Q: A lysine juts from one of the target's helices toward the CDR2 loop of a nanobody. The target is a polymerase nucleotidyl transferase domain-containing protein from the Bacteroidota/Chlorobiota group, possibly just one domain of it.

Target sequence: MENKEYIKPVELIKEYLAEQGINVSGLFLFGSRARGDNNPDSDYDLMIVVDKDFQQGEKRKLVSKIYKHLIENDSVLNIDLVIKPIEYYNWESQNIGFLSYSVKKEGILV

Starting nanobody: EVQLVESGGGVVQPGGSLRLSCVASRITLSEDAVAWYRQTPGNQRDWLATIFDDGSTKYADSVKGRFTVSRDNAKNTVYLQMNSLRPEDTALYYCRDLIRGYWGQGTLVTVSS

A model of the two together, with the target as the first chain:
Amino acid sequence: MENKEYIKPVELIKEYLAEQGINVSGLFLFGSRARGDNNPDSDYDLMIVVDKDFQQGEKRKLVSKIYKHLIENDSVLNIDLVIKPIEYYNWESQNIGFLSYSVKKEGILV
Amino acid sequence: EVQLVESGGGVVQPGGSLRLSCVASRITLSEDAVAWYRQTPGNQRDWLATIFDDGSTKYADSVKGRFTVSRDNAKNTVYLQMNSLRPEDTALYYCRDLIRGYWGQGTLVTVSS
């Protein structure tokens, strides 16, 4: 991995989720940054696969808390977060047309 | 389909003030963290401020004390009040819904002496 500016945000995300008792089954860089065809100003697309079911609004609140944690620790890189329960990831990654399919084929485990 | 539209940009003299607006359609902004960014040509977008769903705010050091982010839930709008503007604040300003990943189209602020 030649550009590693996403490593600290990834570590912060893993630390925060562990503190919340949430098991991270996988964390993937995907999109143009993973393929290497990005612009300098491209976002970092991250998929977080978790072993947790979400009730209404719960995923939204978790994403908000992750961003707050990143900002509090001076991680202000342009990151797009996608959180997937592992059951959805496992099924979707086997079916063309889903984002998780592309992530399984071309994503970088980080 | 979600749309975020920034407005309120313009030309202002150094020391002046502007208030930017970010209006959303099809989502209730009070449920989402919303951030402001700015971009100059050839550079990455710089984070400026975020207002969270619980009403708390965070600011980049470069704008702390000069910029204030606020929310008006009745109008489904997030504001960026920019005071004591400097020439280095000249940029294209974006709002972003951090939960859904959407960006606005941007509004241009020019601070010129």

What surrounds that lysine?

A: It is Lys68, on a helical face running from Arg60 to Glu72. The site also includes Asp41, Asp43 and Asn78 in loops and Asp80 in a strand. Numbering is sequential along each chain, with no antibody scheme. All structures and outcomes here are computed, and none has been confirmed by experiment.

Q: The binder's Ile99, in CDR3, rests against target Arg60, Val63 and Ser64. Could leucine in place of Ile99 cost the binder some of its grip?

A: Yes, the predicted grip loosens. No reliable binding pose emerges, so the reason is uncertain, but the spot may be sensitive to where the side chain branches.

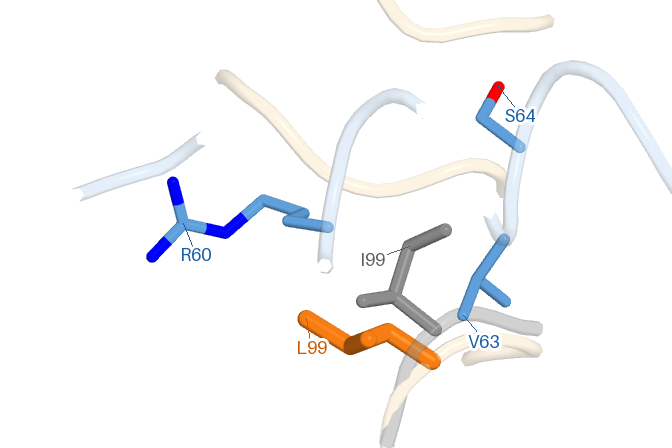
Leucine (orange) in place of binder Ile99 (gray), with target Arg60, Val63 and Ser64 in blue. Only one of the repeated predictions is pictured each time, with dashes for its possible hydrogen bonds; only those that persist from model to model count as bonds in the text.

Q: In CDR2, Asp54 forms a salt bridge with target Lys68. Is glutamine in place of Asp54 expected to enhance or reduce affinity?

A: It is expected to reduce it. The complex cannot be modelled with confidence, though a neutral amide would plausibly attract the lysine less than a carboxylate does.

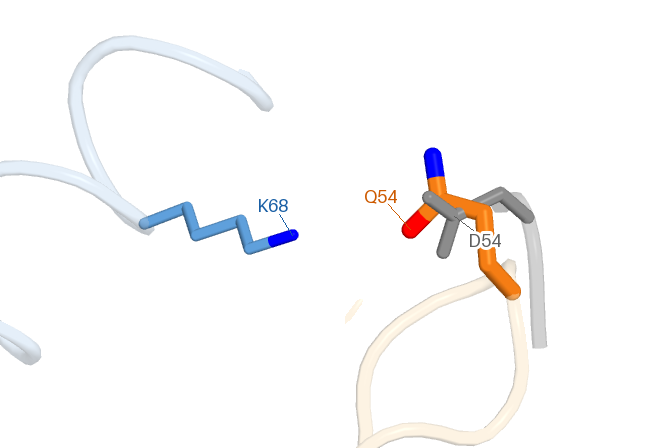
Glutamine in place of binder Asp54, with target Lys68.

Q: Nearby, the binder's Ser56 hydrogen-bonds to the same lysine. Is binding lost with glycine in place of Ser56?

A: Yes, predicted binding declines, and the pose is uncertain. Glycine removes the hydroxyl and may also make the loop floppier.

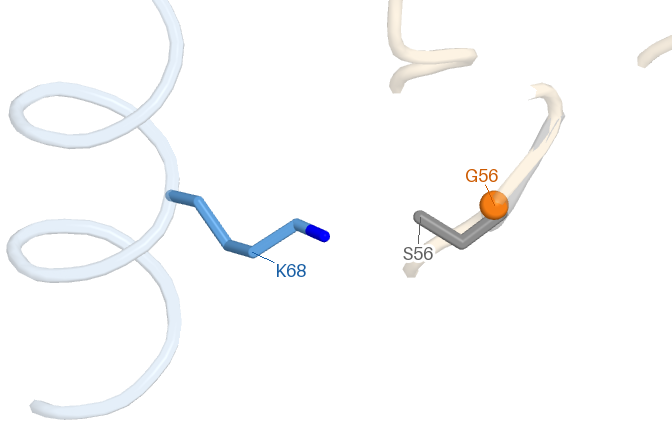
Glycine in place of binder Ser56, with target Lys68.

Q: Claim: valine in place of Ile99, which touches target Arg60, Val63 and Ser64, makes a better binder than the incumbent, still the starting design. Agree or disagree?

A: Disagree; it's predicted to be about equal. Valine keeps Arg60 and Val63 but misses Ser64. Elsewhere, binder Arg45 loses its salt bridge to target Asp43, and binder Asp53 its hydrogen bond to Ser64. Valine branches at the beta carbon like isoleucine, which may be why it serves where leucine doesn't.

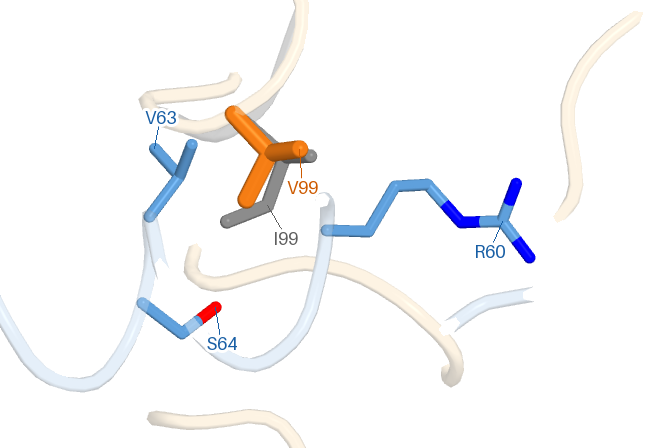
Valine in place of binder Ile99, with target Arg60, Val63 and Ser64.

Q: Lys58, in CDR2, lies against target Ile71 and Glu72 and pairs with the glutamate's charge. Does the binder bind better with tyrosine in place of Lys58?

A: Yes, far better in the prediction, and this becomes the incumbent. Tyrosine contacts Lys68, Ile71 and Glu72 and hydrogen-bonds to Glu72. Its ring probably covers more of the helix's nonpolar surface while the hydroxyl keeps a polar link. The gain comes even though binder Arg45 and Asp53 again lose their bonds to Asp43 and Ser64.

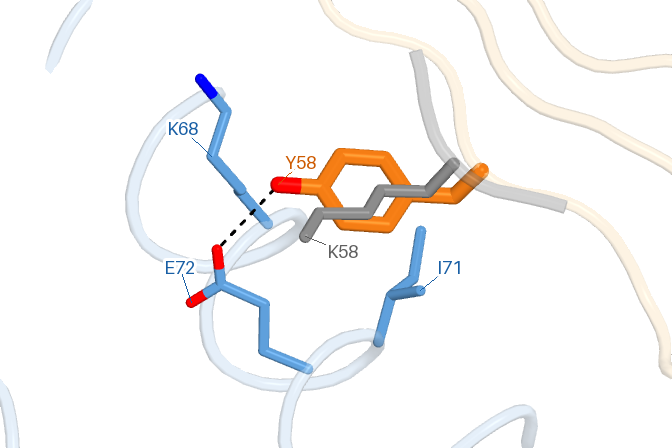
Tyrosine in place of binder Lys58, with target Lys68, Ile71 and Glu72.

Q: Phe52, also in CDR2, now nestles among target Ser64, Tyr67, Lys68 and Ile71. Claim: with histidine in place of Phe52, the variant and the incumbent bind about equally. True or false?

A: False; the variant is predicted to bind far worse. It yields no trustworthy pose. A smaller, more polar ring probably suits this largely nonpolar patch poorly.

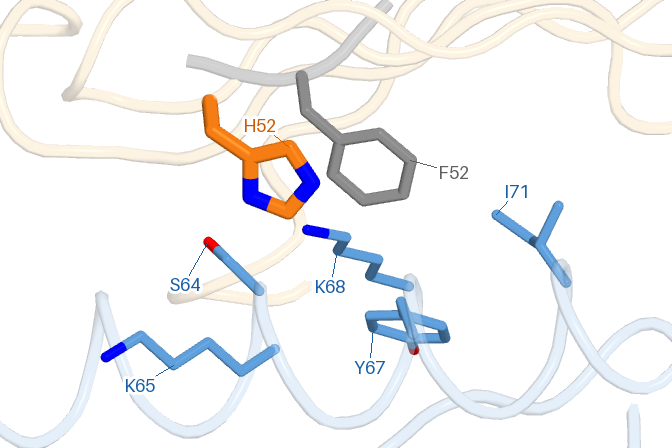
Histidine in place of binder Phe52, with target Ser64, Lys65, Tyr67, Lys68 and Ile71.

Q: Could glutamate in place of Asp54, the salt-bridge partner of target Lys68, weaken the binder's hold?

A: No, the modelled hold stays much as before. The salt bridge survives, although binder Ser56 loses its hydrogen bond to Lys68. Charge seems to matter more here than length.

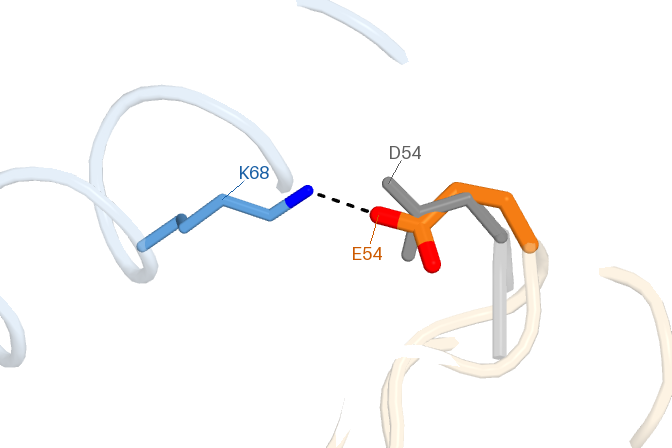
Glutamate in place of binder Asp54, with target Lys68.

Q: Is leucine in place of Phe52, amid target Ser64, Tyr67, Lys68 and Ile71, expected to be affinity-enhancing or affinity-reducing?

A: Expected to be strongly reducing. Leucine reaches only Lys68, and binder Asp54 and Ser56 both lose their bonds to that lysine. Taken with histidine, this suggests the spot needs a broad, nonpolar ring, which may also hold its neighbors in position.

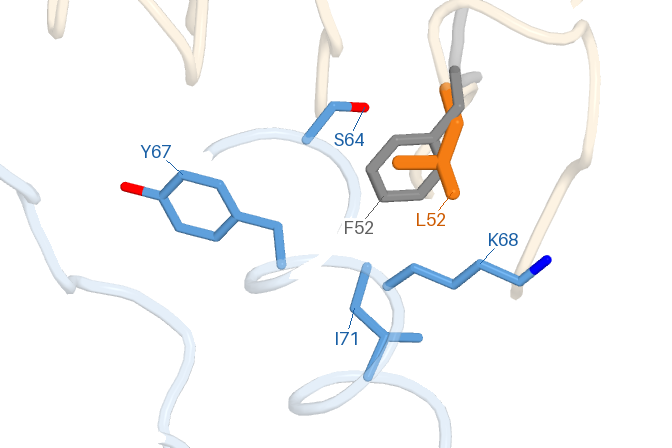
Leucine in place of binder Phe52, with target Ser64, Tyr67, Lys68 and Ile71.

Q: Glu31, in CDR1, only grazes target Arg60 in the incumbent. Is binding lost with tyrosine in place of Glu31?

A: No, it's predicted to be preserved. Tyrosine leans on Arg60, and binder Arg100 no longer sits near that like charge. Both look helpful, so the contacts don't explain the lack of a gain.

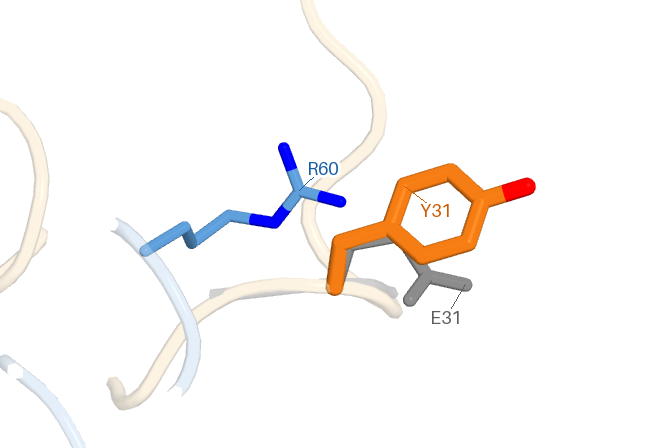
Tyrosine in place of binder Glu31, with target Arg60.

Q: Arg96, in CDR3, makes salt bridges to target Asp43 and Asp80. Claim: tryptophan in place of Arg96 gives a better binder than the incumbent. Agree or disagree?

A: Disagree; it binds worse in the model. Tryptophan merely brushes Asp43 and Ile79, and the salt bridges are gone. A bulky, neutral ring is probably a poor match for this acidic corner.

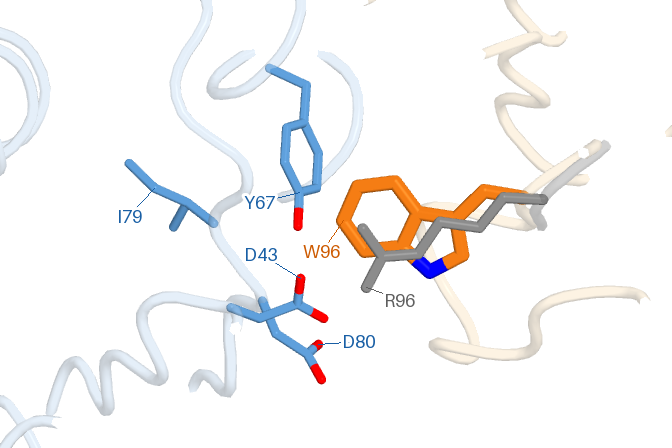
Tryptophan in place of binder Arg96, with target Asp43, Tyr67, Ile79 and Asp80.

Q: Does the binder bind better with histidine in place of Arg96, the partner of those same aspartates?

A: No, predicted binding is about the same. Histidine makes only glancing contact with target Asp80 and neither salt bridge remains, so the contacts leave this tie unexplained.

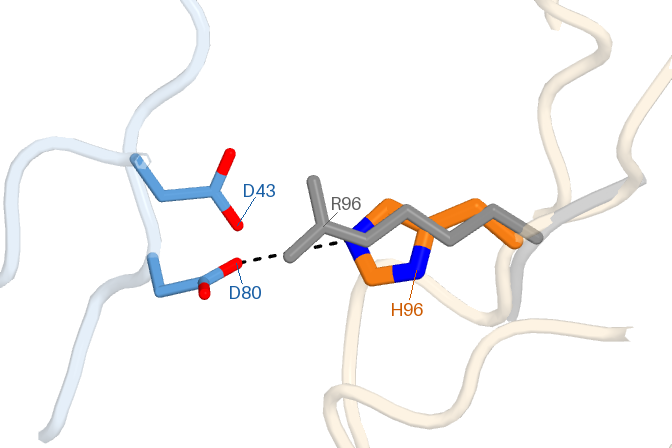
Histidine in place of binder Arg96, with target Asp43 and Asp80.

Q: Claim: with arginine in place of Ile99, which sits on target Arg60, Val63 and Ser64, the variant and the incumbent bind about equally. True or false?

A: False; the variant is computed to bind worse. The new arginine touches only Arg60, setting positive charges side by side. Binder Leu98 gains a backbone hydrogen bond to target Tyr67, but binder Asp32 loses its salt bridge to Arg60, and binder Gln44 stops pressing on target Pro40 and Asp41. Repulsion and lost nonpolar contact are likely causes.

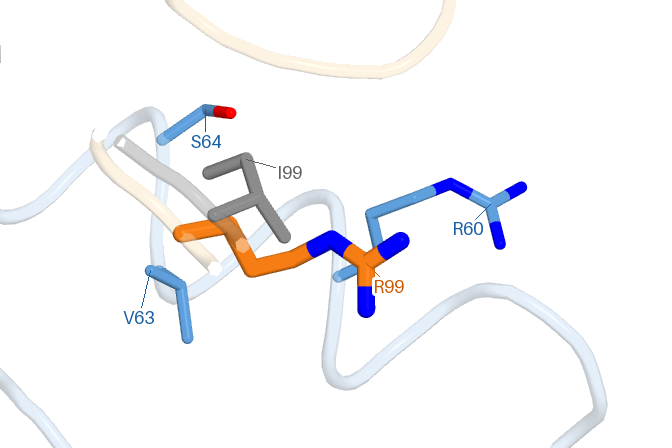
Arginine in place of binder Ile99, with target Arg60, Val63 and Ser64.

Q: Could lysine in place of Arg96, which bridges target Asp43 and Asp80, cost the binder some grip?

A: No, the predicted grip tightens, and this is the new incumbent. Lysine keeps both salt bridges and adds a hydrogen bond to target Asn78. The binder's framework Trp103 now hydrogen-bonds to Asp43 and rests on Asn78, while Gln44 gives up its packing against Pro40 and Asp41. The compact charged tip may fit this corner better and leave room for Trp103.

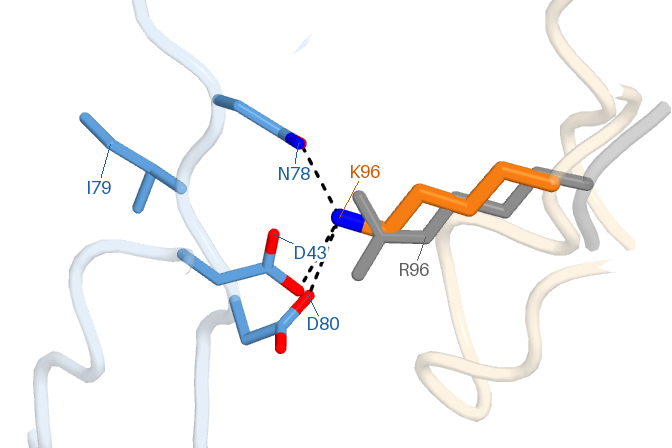
Lysine in place of binder Arg96, with target Asp43, Asn78, Ile79 and Asp80.

Q: Asp54 still pairs with target Lys68. On this incumbent, is glutamate in place of Asp54 expected to enhance or reduce affinity?

A: It is expected to do neither. Again the salt bridge holds and binder Ser56 loses its hydrogen bond, while binder Glu31 now settles against target Arg60. Either acid appears adequate.

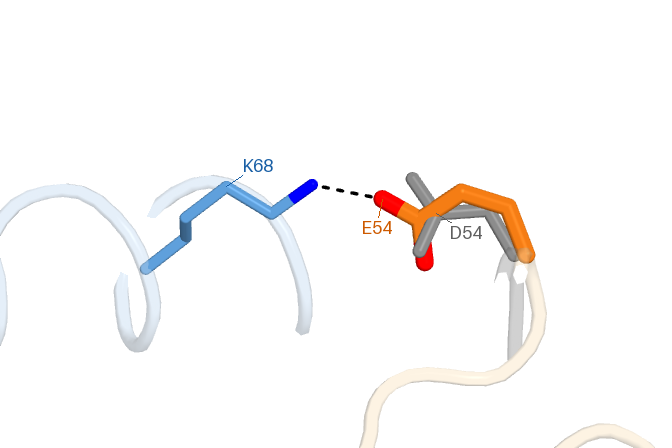
Glutamate in place of binder Asp54, with target Lys68.

Q: Lys96 links to target Asp43, Asn78 and Asp80. Is binding lost with asparagine in place of Lys96?

A: Yes, predicted binding declines sharply. Asparagine makes no lasting contact with the target, binder Trp103 comes off Asn78, and binder Phe52 comes off Ser64. It probably lacks the reach and charge behind lysine's advantage, though histidine's tie with arginine shows that salt bridges aren't the whole story.

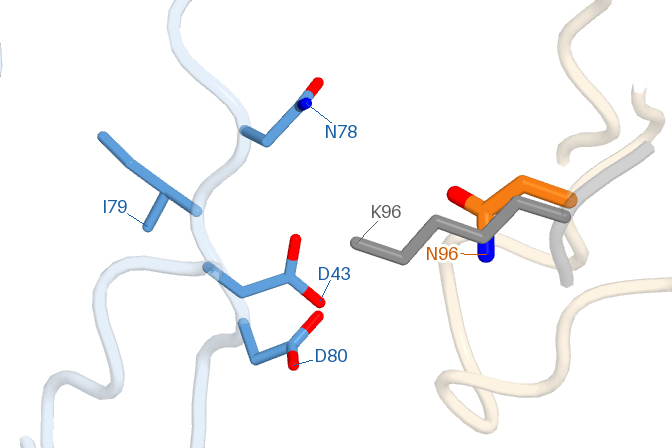
Asparagine in place of binder Lys96, with target Asp43, Asn78, Ile79 and Asp80.

Q: Claim: histidine in place of Asp54, the acid paired with target Lys68, makes a better binder than the incumbent. Agree or disagree?

A: Disagree; it's predicted to bind worse. Histidine finds no stable partner, binder Ser56 lets go of Lys68, and binder Gln44 loses its hydrogen bond to the backbone of target Pro40. As with glutamine, the missing negative charge is the likely cause.

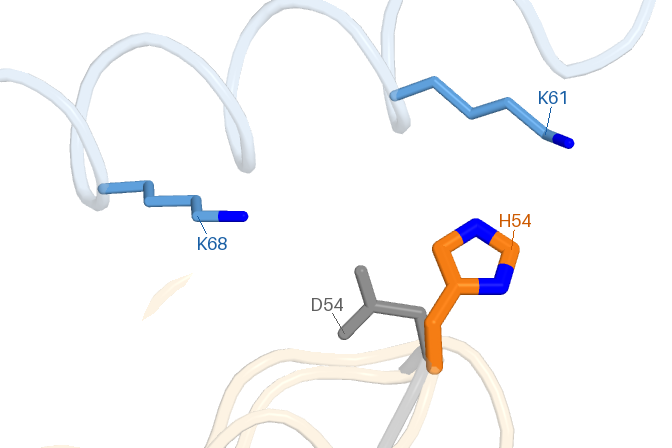
Histidine in place of binder Asp54, with target Lys61 and Lys68.

Q: Asp53, in CDR2, now has a salt bridge to target Lys61. Does the binder bind better with glutamate in place of Asp53?

A: No, about the same in the prediction. Glutamate hydrogen-bonds to target Ser64 instead, and one polar contact may simply offset the other.

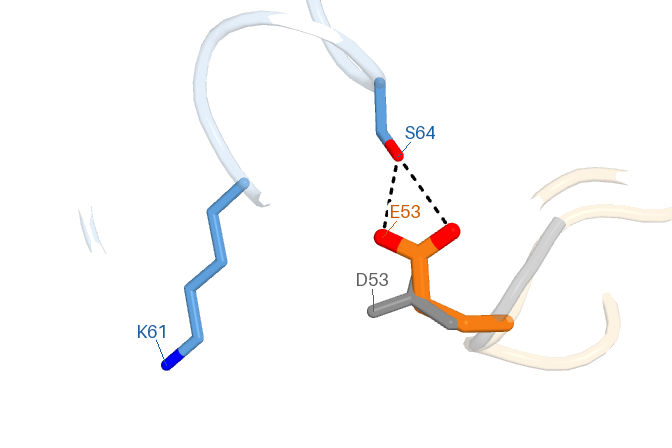
Glutamate in place of binder Asp53, with target Lys61 and Ser64.

Q: Leu98, in CDR3, lies against target Tyr67. Claim: with phenylalanine in place of Leu98, the variant and the incumbent bind about equally. True or false?

A: False; the variant is expected to bind worse. Phenylalanine still touches Tyr67, so the contacts don't reveal why. The larger ring may fit less comfortably.

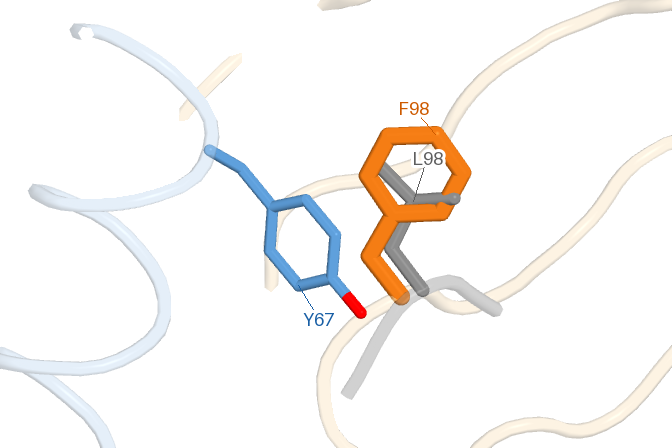
Phenylalanine in place of binder Leu98, with target Tyr67.

Q: Which candidate comes out best overall?

A: The one carrying two replacements, tyrosine in place of Lys58 and lysine in place of Arg96. It is predicted to bind far better than the start, with moderate confidence in the modelled interface.

Final nanobody: EVQLVESGGGVVQPGGSLRLSCVASRITLSEDAVAWYRQTPGNQRDWLATIFDDGSTYYADSVKGRFTVSRDNAKNTVYLQMNSLRPEDTALYYCKDLIRGYWGQGTLVTVSS

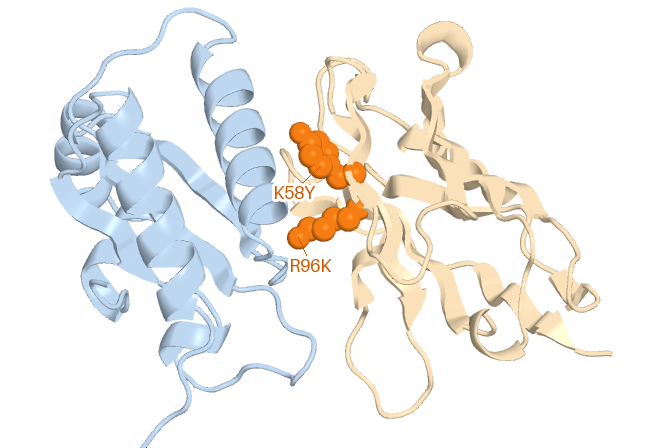
The whole final complex, with the target pale blue, the binder pale orange and the side chains that differ from the start as orange spheres.

Q: What does this target want from a binder?

A: The predictions favor aromatic cover for its helix: binder Phe52 over Ser64, Tyr67, Lys68 and Ile71, and binder Tyr58 over Lys68, Ile71 and Glu72. Target Lys68 is also best served by an acid at binder position 54 and by Ser56. In CDR3, they favor lysine at 96, facing target Asp43, Asn78 and Asp80, leucine at 98, and isoleucine or valine at 99. Binder positions 31 and 53 tolerate the replacements tried.

They disfavor histidine or leucine at 52, a neutral side chain at 54, glycine at 56, tryptophan or asparagine at 96, phenylalanine at 98, and leucine at 99. Arginine at 99, which puts a positive charge against target Arg60, is also one to avoid.